The target was the KH type-2 domain of small ribosomal subunit protein uS3 from Methanospirillum hungatei JF-1: VERHLGHELKRAGYGGMDLIRTPLGTQVTIFAEKPGIVIGKGGKVVRTLTQDLATTYGVESPQIEVQQVD

The starting binder was a nanobody: QVQLVESGGGLVQPGGSLRLSCAASGFTFSKEWMYWVRQPPGKGLEWVSGILDDGDNTIYADSVEGRFTIIRDNDKKMVYLQMTSLKTEDTAVYYCAKGPFTFNPPALHYEGQGTQVTVSS

At the site, the nanobody's Trp33, Leu52 and Phe101 gathered around target Ile39. Its Asn57 and Ile59 met the target loop from Gly40 to Gly43, and its residues 100 to 103 reached a target strand at Val66 and Gln67 and a helix at Val46 and Arg47. Numbering is sequential along each chain, not an antibody scheme. All structures and binding changes here were computed, not measured. Each step modified the parent, meaning the best design so far.

Step 1 put threonine in place of Ile59, which lay against target Gly42 and Gly43. Computed binding went down. Threonine reached only Gly42, so the smaller, more polar side chain probably covered the loop less well.

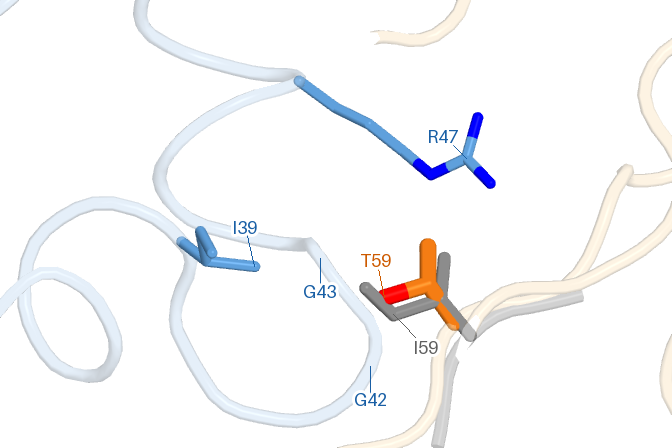
Threonine (orange) in place of Ile59 (gray), with target Ile39, Gly42, Gly43 and Arg47 (blue). Each close-up shows one of several predicted models, with close polar atoms joined by dashes; the discussion ignores those that don't recur across predictions.

Step 2 tried arginine in place of Ala107, which had no lasting contact with the target. The variant ranked better and became the parent. Arginine packed against and hydrogen-bonded to target Gln27 and formed a salt bridge with target Glu65, suggesting that its length and charge recruited partners beyond alanine's reach. Binder Asn57 also gained contact with target Lys41.

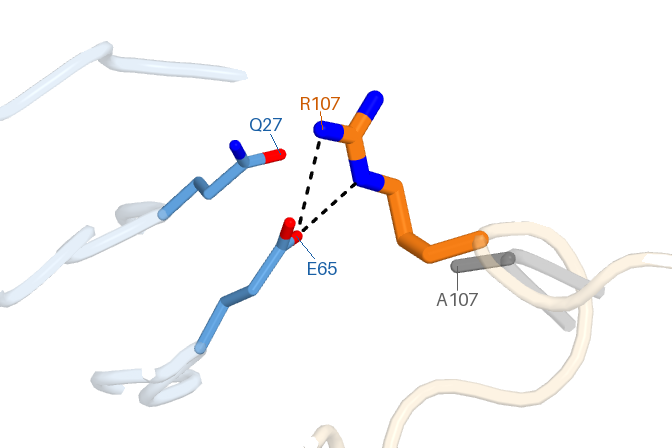
Arginine in place of Ala107, with target Gln27 and Glu65.

Step 3 combined leucine in place of Trp33, valine in place of Leu52 and valine in place of Phe101. All three originals touched target Ile39; Trp33 also met target Pro35, and Phe101 target Val46 and Val66. Computed binding fell sharply, and no reliable pose emerged. Shrinking three side chains together may have hollowed out the hydrophobic cluster.

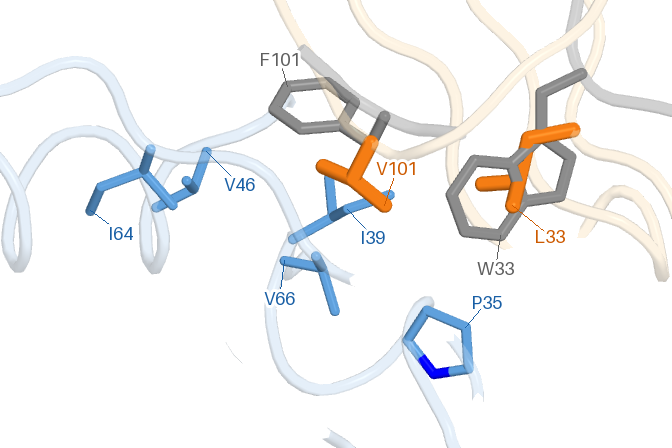
Valine in place of Phe101 and leucine in place of Trp33, with target Pro35, Ile39, Val46 and Val66.

Step 4 introduced phenylalanine in place of Ile59, valine in place of Thr102 and tyrosine in place of Asn104. The originals respectively touched the target's glycine loop, Glu65 and, faintly, Gln63. This variant ranked far worse and could not be placed confidently. Two new rings may have crowded the interface, though no change was isolated.

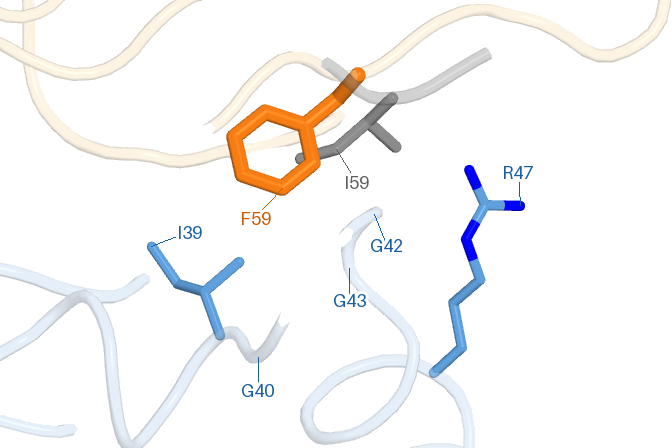
Phenylalanine in place of Ile59, with target Gly42, Gly43 and Arg47.

Step 5 used phenylalanine in place of Trp33, aspartate in place of Asn57 and phenylalanine in place of Arg107. On the target, the tryptophan had covered Pro35 and Ile39, the asparagine had hydrogen-bonded to the Gly40 and Gly42 backbone, and the arginine had held Gln27 and Glu65. The ranking was about the same, and the parent stayed. Phe33 kept only Pro35, Asp57 had no stable partner, and Phe107 grazed target Gln27 and Gln63. Binder Pro100 picked up target Glu65, but the contacts did not really explain why the losses were tolerated.

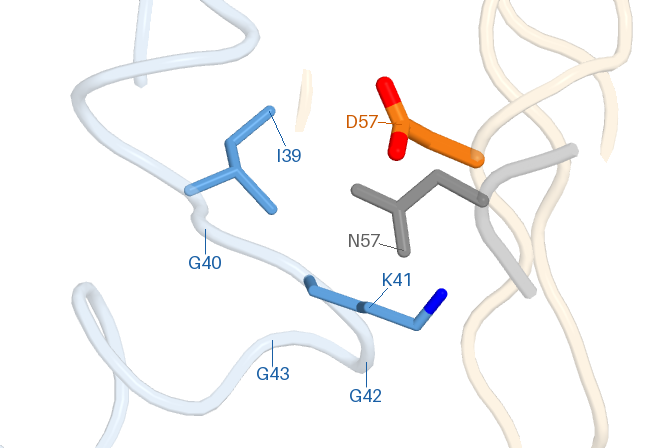
Aspartate in place of Asn57, with target Ile39 through Gly43.

Step 6 placed glutamine in place of Arg107, the partner of target Gln27 and Glu65. It was predicted to bind more weakly. Glutamine kept the Gln27 hydrogen bond but lost the packing and salt bridge, which had probably supplied part of arginine's advantage.

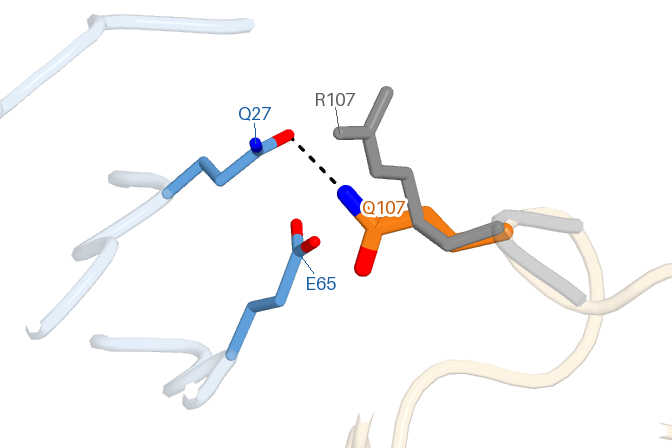
Glutamine in place of Arg107, with target Gln27 and Glu65.

Step 7 repeated glutamine in place of Arg107, adding tyrosine in place of Trp33, which covered target Pro35 and Ile39, and isoleucine in place of Pro100, which rested on target Gln67. Computed binding went up, and all three changes were carried forward. Tyr33 touched Ile39, Gln107 bonded to target Gln27, and Ile100 lay against target Glu65, where binder Thr102 lost its packing. Since glutamine alone had hurt, the gain presumably came from Tyr33, Ile100 or both.

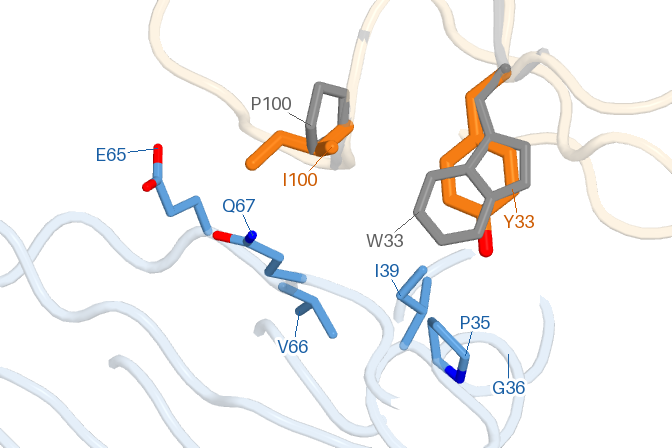
Tyrosine in place of Trp33 and isoleucine in place of Pro100, with target Pro35, Ile39, Glu65 and Gln67.

Step 8 tested glutamine in place of Leu52, which leaned on target Ile39. The result ranked far worse, with no dependable pose. A polar amide was probably a poor neighbor for that hydrophobic side chain.

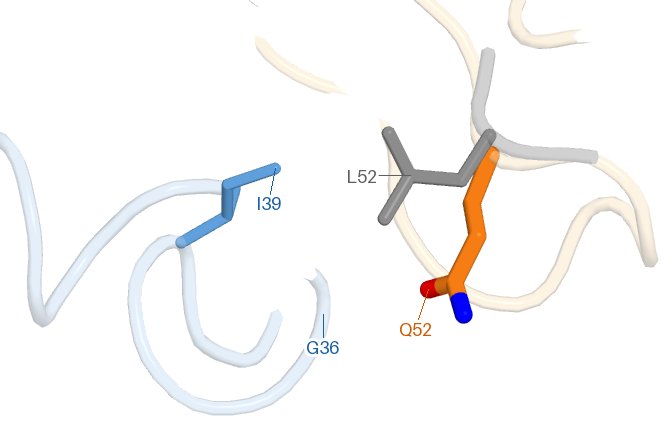
Glutamine in place of Leu52, with target Gly36 and Ile39.

Step 9 paired aspartate in place of Asn57, which held the target's glycine loop, with leucine in place of Phe103, which covered target Val46 and Arg47. Computed binding dropped steeply, and the pose was uncertain. Lost loop bonds or reduced helix coverage could each have contributed.

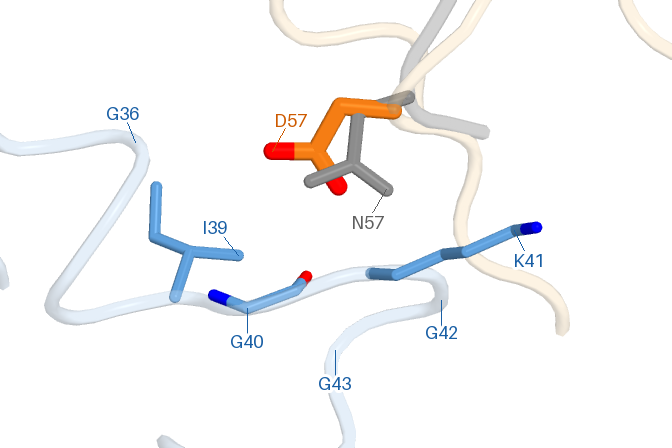
Aspartate in place of Asn57, overlaid on the parent's pose, with target Gly36 and Ile39 through Gly43.

Step 10 took aspartate in place of Asn57 alone, where the amide had bonded to target Gly40 and Gly42 and touched Lys41. It was predicted to bind much more weakly, and aspartate made no persistent contact. A negative charge may have sat badly beside backbone carbonyls, although step 5 suggested that the cost depended on the surrounding sequence.

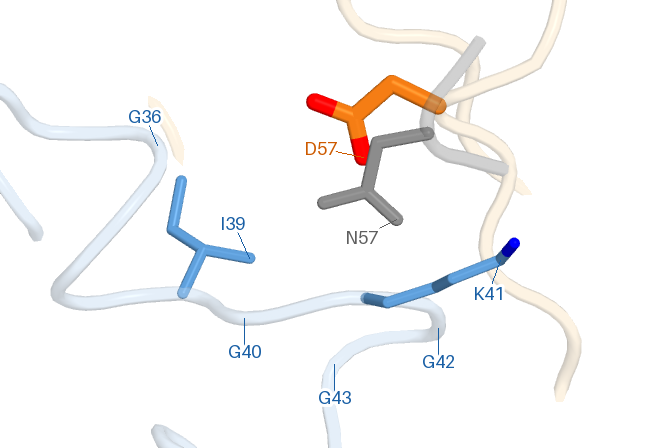
Aspartate in place of Asn57, with target Gly36 and Ile39 through Gly43.

Step 11 put arginine in place of both Pro106, which had no regular target partner, and Gln107, which bonded to target Gln27. Predicted to bind more tightly, this became the parent. Arg106 only brushed target Leu24, while Arg107 kept the hydrogen bond and added packing and a salt bridge with target Glu65. Steps 2 and 6 pointed to that charge pair as the likely reason, though replacing the proline may also have mattered.

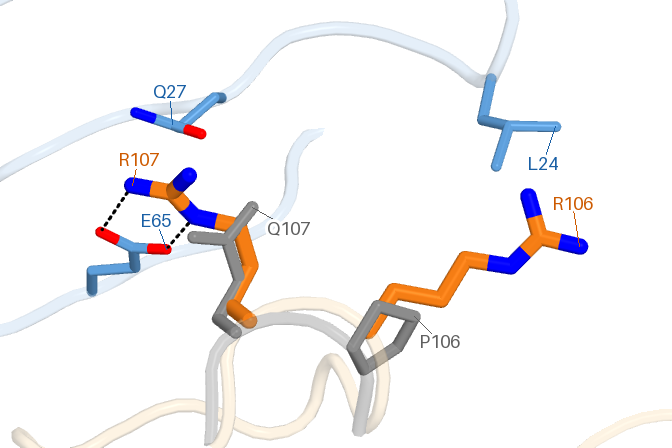
Arginine in place of Pro106 and Gln107, with target Leu24, Gln27 and Glu65.

Step 12 tried lysine in place of Arg106, which skimmed target Leu24. Computed binding was essentially unchanged, so arginine stayed. Lysine made the same faint contact, as might be expected of similar residues at the rim.

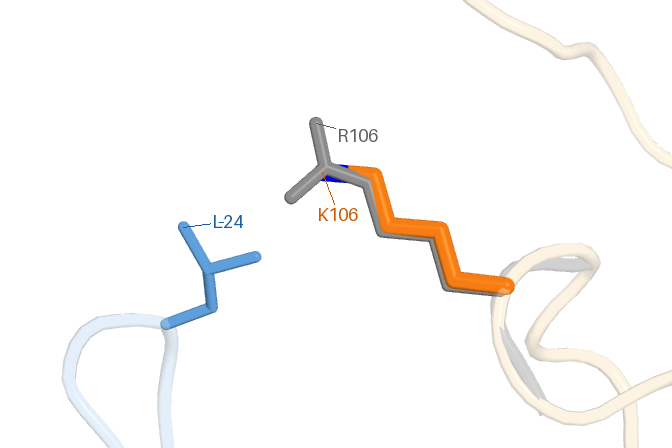
Lysine in place of Arg106, with target Leu24.

Step 13 combined methionine in place of Phe101, which nestled among target Ile39, Val46 and Val66, with asparagine in place of Arg107, which engaged target Gln27 and Glu65. It ranked far worse and gave no trustworthy pose. Losing the ring, the charge or both may have been responsible.

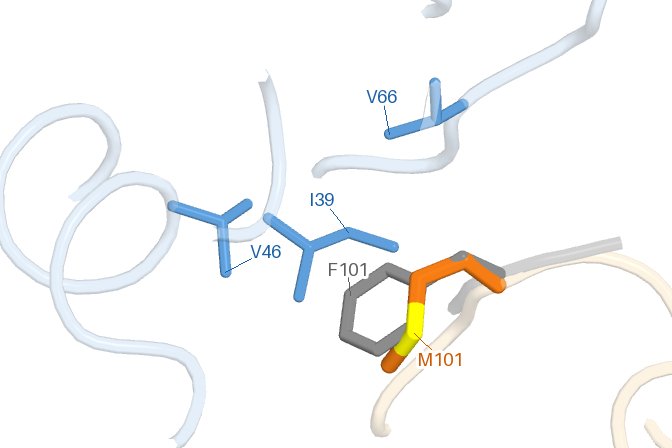
Methionine in place of Phe101, with target Ile39, Val46 and Val66.

Step 14 made one change, valine in place of Phe101, which besides its hydrophobic contacts shared a backbone hydrogen bond with target Val66. Computed binding went far down. Valine kept that bond and touched target Ile39 and Val66, but missed Val46. Binder Asn57 lost target Lys41 and Gly42, and binder Ile59 also lost Gly42. A new salt bridge from the binder's own Glu65 to target Arg47 and a hydrogen bond from binder Thr102 to target Glu65 did not compensate. Valine seemed too short to span the patch.

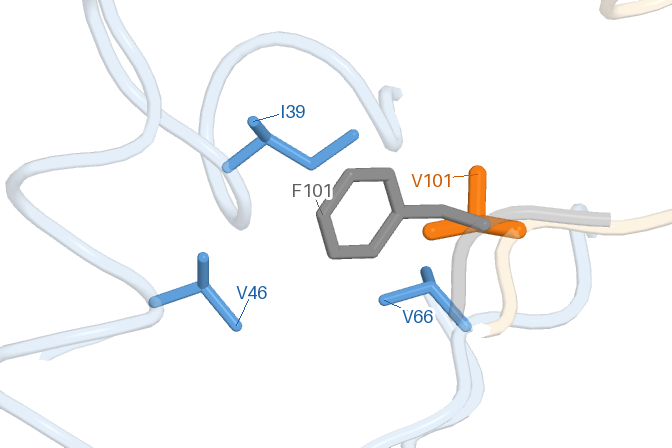
Valine in place of Phe101, with target Ile39, Val46 and Val66.

Step 15 brought methionine in place of Asn57, on the target's glycine loop, and tyrosine in place of Phe101, in the hydrophobic patch. Much weaker binding was predicted, without a credible pose. Burying a hydroxyl may have been costly, but the two effects could not be separated.

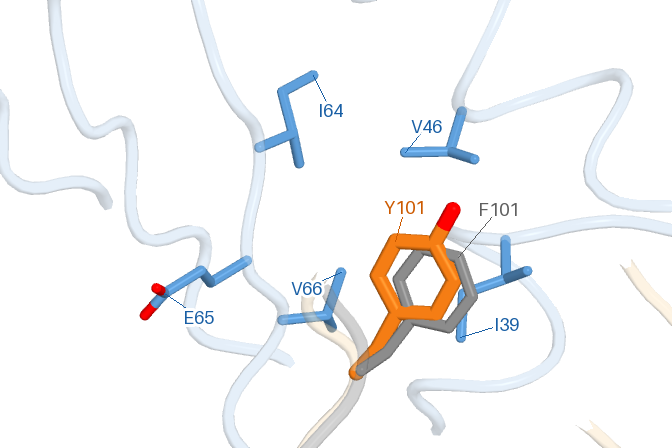
Tyrosine in place of Phe101, with target Ile39, Val46 and Ile64 through Val66.

Step 16 put isoleucine in place of Asn57, which bonded to target Gly40 and Gly42 and touched Lys41. It ranked about level with the parent, which was kept. Isoleucine rested against target Gly36 and Gly40, while binder Arg107 lost its packing against target Glu65. Nonpolar contact apparently could stand in for the hydrogen bonds.

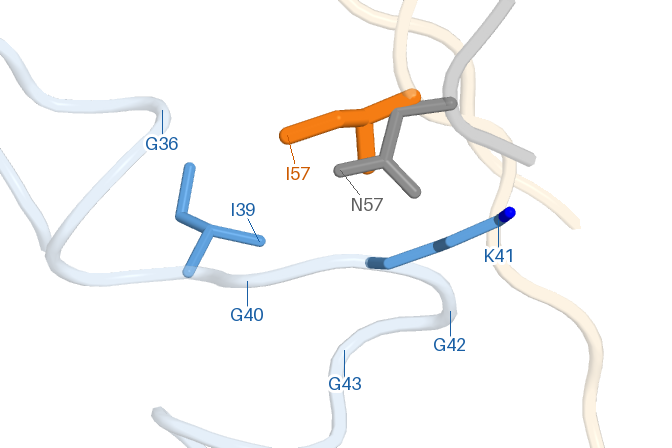
Isoleucine in place of Asn57, with target Gly36 and Ile39 through Gly43.

Step 17 used proline in place of Thr102, leucine in place of Phe103 and tyrosine in place of Arg107. On the target, the threonine had grazed Ile64 and Glu65, the phenylalanine had covered Val46 and Arg47, and the arginine had held Gln27 and Glu65. The variant ranked far worse, and its placement was unresolved. A distorted backbone, thinner packing and a lost salt bridge were all plausible causes.

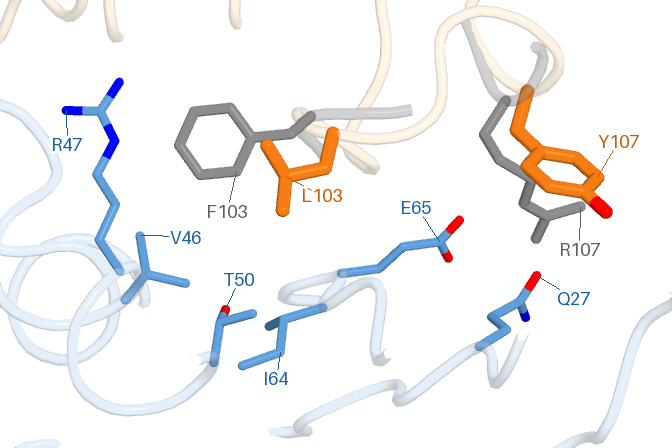
Leucine in place of Phe103 and tyrosine in place of Arg107, overlaid on the parent's pose, with target Gln27, Val46, Arg47 and Glu65.

The best design overall came from step 11: QVQLVESGGGLVQPGGSLRLSCAASGFTFSKEYMYWVRQPPGKGLEWVSGILDDGDNTIYADSVEGRFTIIRDNDKKMVYLQMTSLKTEDTAVYYCAKGIFTFNPRRLHYEGQGTQVTVSS

It carried tyrosine in place of Trp33, isoleucine in place of Pro100, and arginine in place of both Pro106 and Ala107. It ranked far better than the start, with a confidently predicted interface.

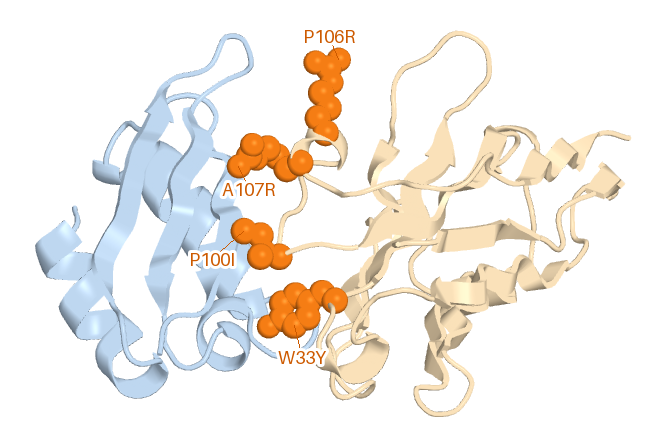
The final complex, with the target pale blue, the binder pale orange and side chains that differ from the start as orange spheres.

The predictions favored a binder with a hydrophobic center: Phe101 spanning target Ile39, Val46 and Val66, Leu52 against Ile39, and Ile59 over the glycine loop. Binder Phe103 covered target Val46 and Arg47, though it was never changed alone. Around that center, they favored arginine at 107 for target Gln27 and Glu65, an uncharged asparagine or isoleucine at 57, and Tyr33 with Ile100, tested only together. Binder Tyr60 and Asn104 added hydrogen bonds to target Arg47 and Gln63, and arginine or lysine served about equally at 106. The predictions disfavored shrinking Phe101, polar replacements at 52 or 59, and in most settings aspartate at 57 or loss of the charge at 107.